Mutating an antibody Fv against a bacterial BON domain-containing protein

Target, a bacterial BON domain-containing protein: MDQKENQTDLKITQQIRQSVMADGSLSFTAKNVKIITAGGKVTLRGPVKTDAERSAIEAAARKVAGVSQVDNQIEVKK

Starting Fv, with VH and VL each numbered sequentially: VH: QVQLKQSGPGLVQPSQSLSITCTVSGFSLTKHRMHWVRQSPGKGLEWLGVIDQIGNTEYNTPFTSRLSINKDNSKSQVFFKMNSLQSNDTAIYYCARQDNFGDISLDYWGQGTLVTVSA VL: DILLTQSPVILSVSPGERVSFSCRASQSIEDFLHWYQQRTNGSPRLLIKYASDLVDGIPSRFSGSGSGTDFTLSINSVESEDIADYYCQQGYEVPYTFGAGTKLELK

All structures and binding effects described here are inferred by computation, not observed in experiments.

1. The first mutation is VH R33Q, in CDR-H1. The arginine rests against target M21 and K31, with its positive charge near that of K31, and hydrogen-bonds to target N32. Predicted affinity is higher than for the starting design, and the mutant becomes the running best. Glutamine keeps the bond to N32 and lies against target F28, although VL Y96 loses its own bond to N32. The gain probably comes from removing charge repulsion while keeping a polar side chain.

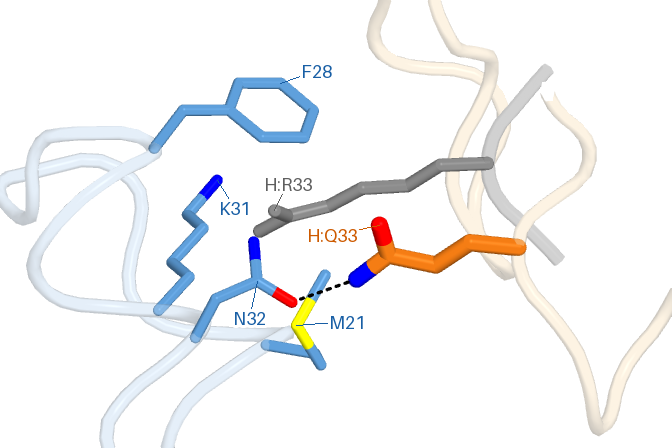
VH R33Q with target M21, F28, K31 and N32, showing the old side chain in gray, the new one in orange and target residues in blue. These views use one predicted model apiece and draw its polar contacts as dashes; the text goes by what most predictions agree on, which may be fewer bonds.

2. VH K31S replaces a CDR-H1 lysine that only grazes target Q18. The mutant ranks about level with the running best and is not kept. Serine has no stable contact with the target, and VL D53 no longer has its charge near target D2. This VH position seems too peripheral to matter much.

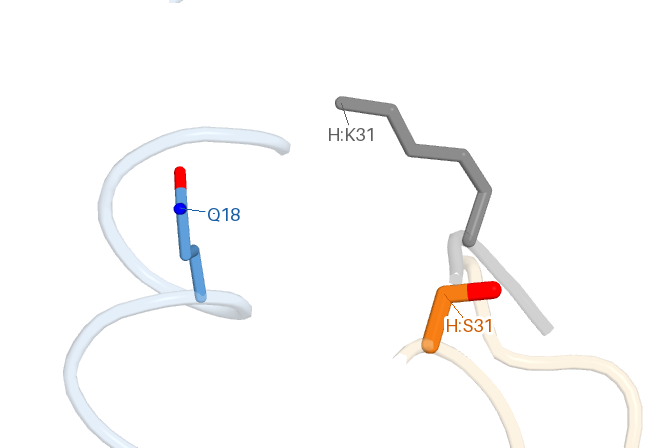
VH K31S with target Q18.

3. In VH E58L, the residue replaced is a CDR-H2 glutamate lying against target F28. Predicted affinity is essentially unchanged, so glutamate stays. Leucine meets the same ring, which suggests that this contact does not depend on charge and gains little from a more hydrophobic side chain.

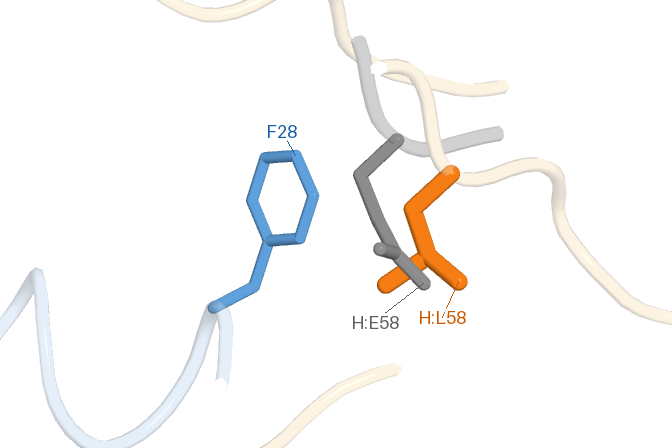
VH E58L with target F28.

4. VL D53M changes a CDR-L2 aspartate that touches target D2 and hydrogen-bonds to its backbone, bringing negative charges together. By the score the mutant is comparable to the running best, which stands. Methionine still touches D2, but without the repulsion or the hydrogen bond, and these changes may cancel.

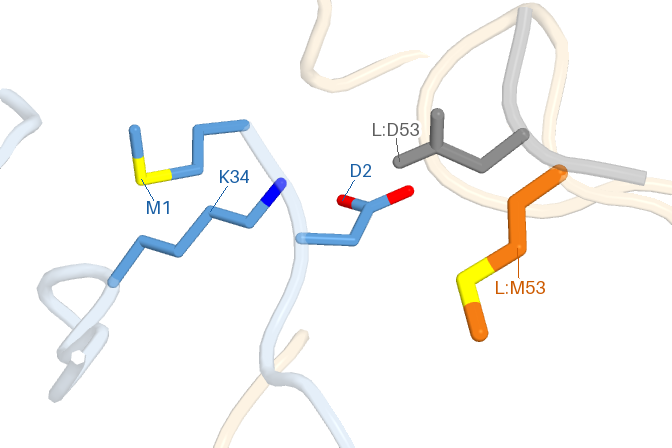
VL D53M with target M1, D2 and K34.

5. VL Y50S, also in CDR-L2, replaces a tyrosine that leans on target K34. The ranking is about the same, and tyrosine is retained. Serine hydrogen-bonds to K34, so a polar interaction apparently makes up for the lost packing.

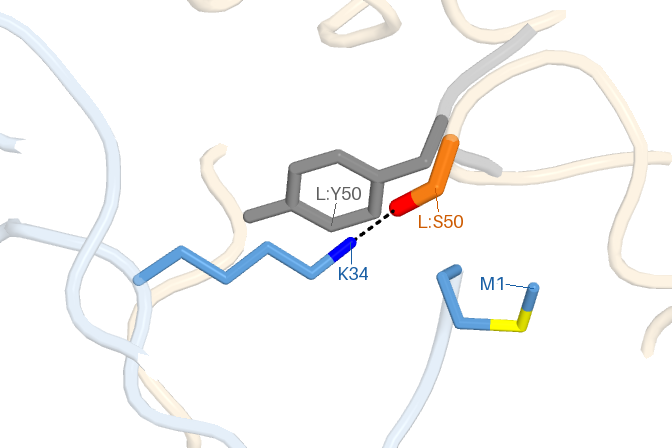
VL Y50S with target M1 and K34.

6. VL Y92Q alters a CDR-L3 tyrosine that sits against target P47. The mutant ranks lower than the running best and is dropped. Glutamine also reaches P47, so the contacts alone do not explain the result. Aromatic rings often stack favorably on proline, and a flexible amide may be a poorer partner.

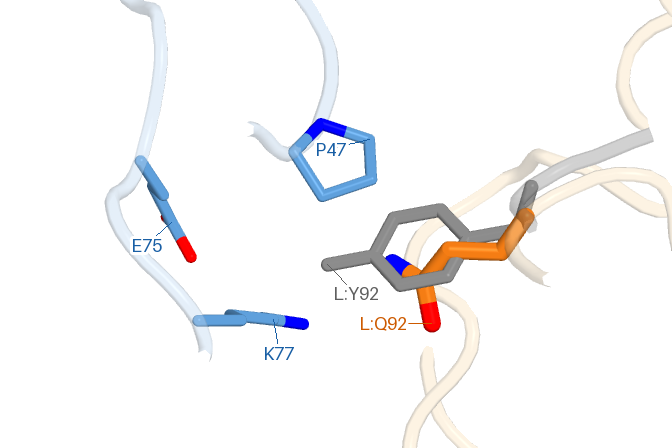
VL Y92Q with target P47, E75 and K77.

7. VH N56S shortens a CDR-H2 asparagine in marginal contact with target K31. Predicted affinity stays about where it was, and the mutation is not carried forward. Serine brushes K31 just as lightly, so there is probably little to gain or lose.

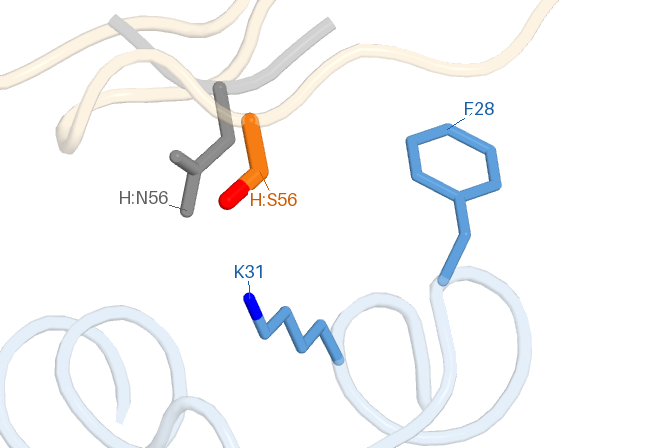
VH N56S with target F28 and K31.

8. VH G102V adds a side chain in CDR-H3, where glycine only skims target R17 and N32. The mutant is superior by the score and becomes the running best, now carrying VH R33Q and G102V. Valine nestles against target Q3, L10 and T13, and its backbone hydrogen-bonds to R17. Elsewhere, VH N56 meets target F28, VH I104 meets R17, and the VL G91 backbone bonds to N32, while VH Q98 loses its bond to N32. The branched nonpolar side chain likely covers unused helix surface and may also steady the loop.

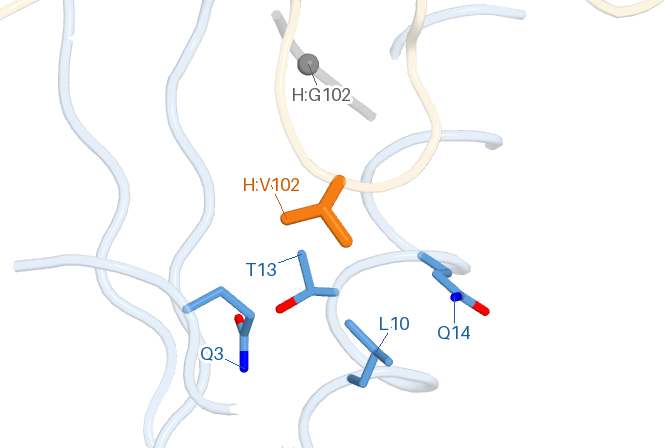
VH G102V with target Q3, L10, T13 and Q14, the old binder superimposed on the new pose.

9. VH N56I returns to the CDR-H2 asparagine, which now lies against target F28. This step ranks alongside the running best and does not replace it. Isoleucine keeps the F28 contact and also reaches target G24. Together with the serine result, this suggests a tolerant position where extra contact adds little.

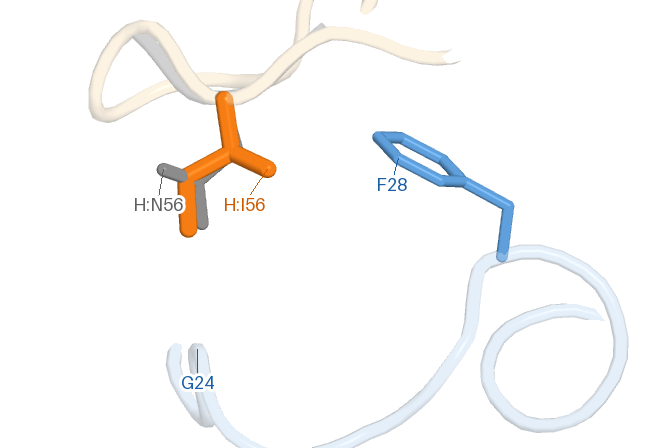
VH N56I with target G24 and F28.

10. VH N100H exchanges a CDR-H3 asparagine that rests on target M21. Predicted affinity is far lower, and asparagine stays. Histidine gives up M21 and forms a backbone hydrogen bond to target R17. VH V102 loses target T13, and VL G91 and Y96 lose contacts with target N32, although VH Q98 regains its bond there. The bulkier ring may shift the loop and disturb the fit of both chains.

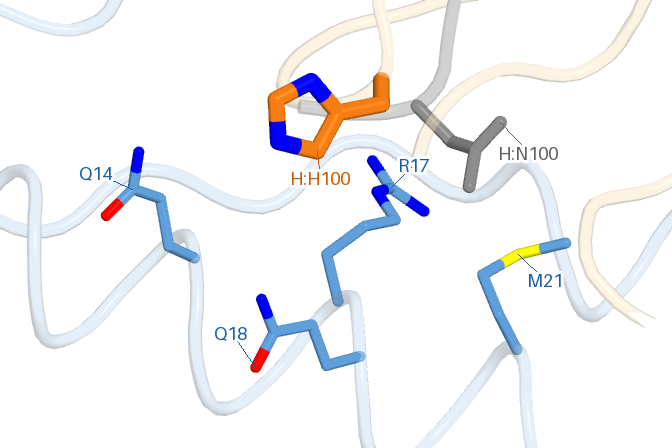
VH N100H with target Q14, R17, Q18 and M21.

11. VL E30Y replaces a CDR-L1 glutamate that forms a salt bridge with target R45. The mutant ranks far lower and is discarded. Tyrosine touches and hydrogen-bonds to target E75, but the salt bridge is gone. So are the backbone hydrogen bonds from VH V102 to target R17, VL G91 to target N32 and VL V94 to target T29, while VH Q98 bonds to N32 again. The charge pair probably helps hold the whole Fv in position, which a neutral ring appears unable to do.

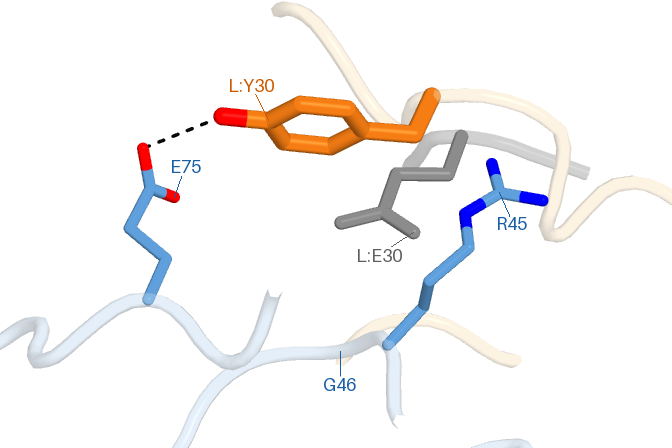
VL E30Y with target R45, G46 and E75.

12. VH I104T changes a CDR-H3 isoleucine in contact with target R17, M21 and N32. The result is inferior by the score, so isoleucine remains. Of those partners, threonine keeps only N32. VH D52 and N56 also lose target F28, and VH V102 loses target T13. New hydrogen bonds from VH Q98 to N32 and from the VH N100 backbone to R17 do not make up the difference. Threonine is likely too small and polar to fill the space beside M21.

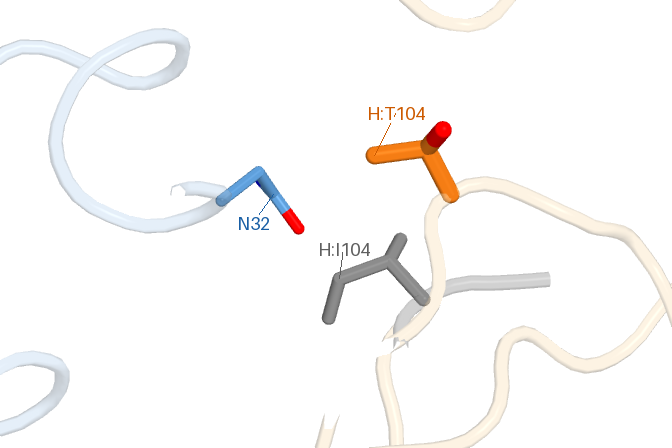
VH I104T with target N32, the old binder superimposed on the new pose.

13. VH N100G removes the asparagine side chain that meets target M21. Predicted affinity is lower, and the running best is unchanged. Glycine makes only faint contact with target R17, and VL G91 and Y96 again lose contacts with target N32. In exchange, VH I54 reaches target A22, VH Q98 bonds to N32, and the VH F101 backbone bonds to R17. Since both a larger and a smaller residue lose M21, asparagine seems to suit the space available.

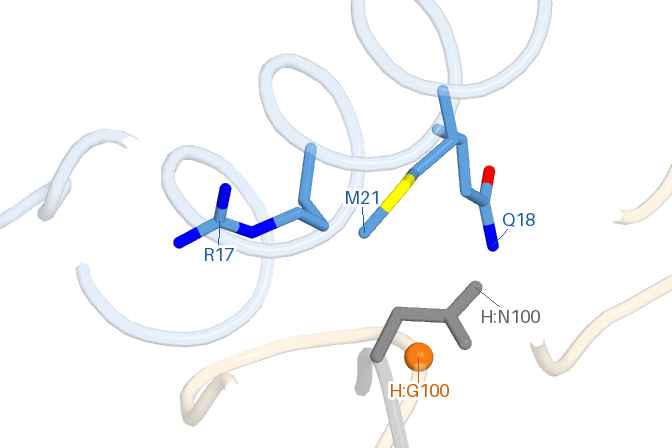
VH N100G with target R17, Q18 and M21.

14. VH F101M replaces a CDR-H3 phenylalanine lying across target L10 and Q14. This step ranks lower and is not kept. Methionine holds on to Q14 but not L10, and neighboring VH V102 loses target T13. A broad, rigid ring probably covers this helix face better than a flexible chain does.

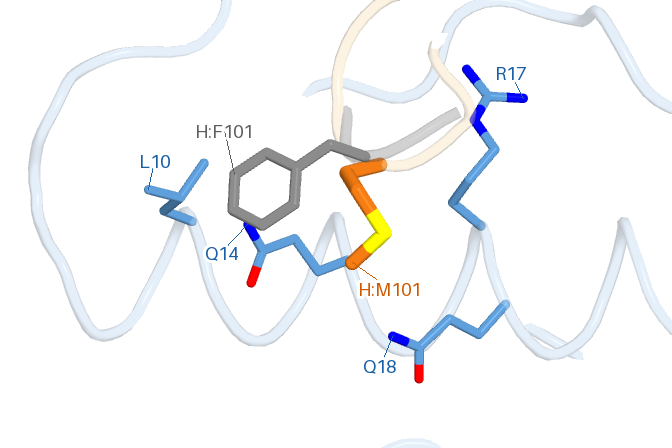
VH F101M with target L10, Q14, R17 and Q18.

15. VH V102A trims the valine that contacts target Q3, L10 and T13 and bonds through its backbone to target R17. The mutant is inferior by the score, so valine stays. Alanine reaches only Q3, and the backbone bond to R17 passes to VH F101. VH Q98 replaces VL G91 in bonding to target N32, VL V94 loses target F28 and T29, and VH D103 approaches the like charge of target D2. With glycine and alanine both ranking below valine, its added bulk is the likely advantage.

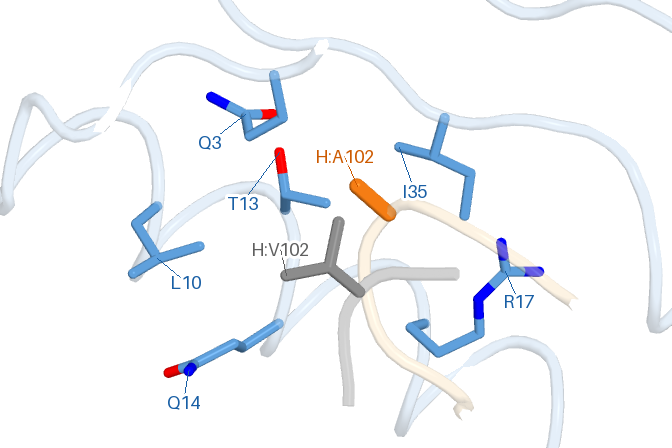
VH V102A with target Q3, L10, T13, Q14, R17 and I35.

The best design overall carries VH R33Q and VH G102V. It ranks far higher than the starting design, and its interface is predicted with confidence.

Final Fv: VH: QVQLKQSGPGLVQPSQSLSITCTVSGFSLTKHQMHWVRQSPGKGLEWLGVIDQIGNTEYNTPFTSRLSINKDNSKSQVFFKMNSLQSNDTAIYYCARQDNFVDISLDYWGQGTLVTVSA VL: DILLTQSPVILSVSPGERVSFSCRASQSIEDFLHWYQQRTNGSPRLLIKYASDLVDGIPSRFSGSGSGTDFTLSINSVESEDIADYYCQQGYEVPYTFGAGTKLELK

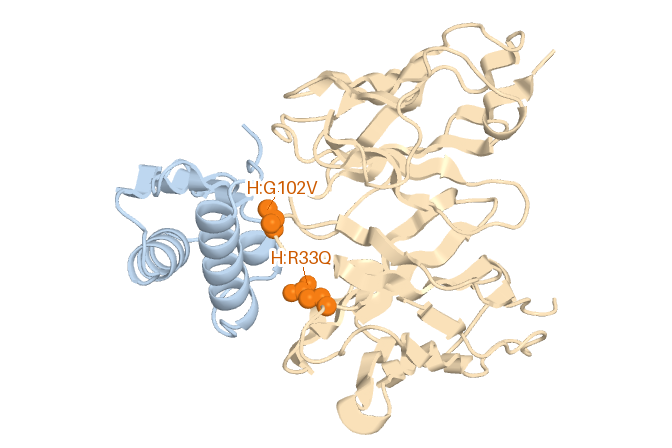
The whole final complex, with the target in pale blue, the binder in pale orange and the side chains changed by VH R33Q and G102V as orange spheres.

Against this target, the predictions favor a CDR-H3 that fits closely along the helix bearing target L10, T13, Q14, R17 and M21. That means an aromatic ring at VH F101, branched nonpolar side chains at VH V102 and I104, and the mid-sized amide of VH N100. Near target K31 and N32, they prefer neutral, polar VH Q33 to arginine. On the light chain, they favor acidic VL E30 opposite target R45 and aromatic VL Y92 against target P47.

VH positions 31, 56 and 58 and VL positions 50 and 53 tolerate the substitutions tried, with no clear predicted gain. The changes to avoid, by these predictions, are placing a positive charge beside target K31, shrinking the hydrophobic residues of CDR-H3, putting histidine or glycine at VH position 100, removing the ring of VH F101 or VL Y92, and giving up the salt bridge from VL E30.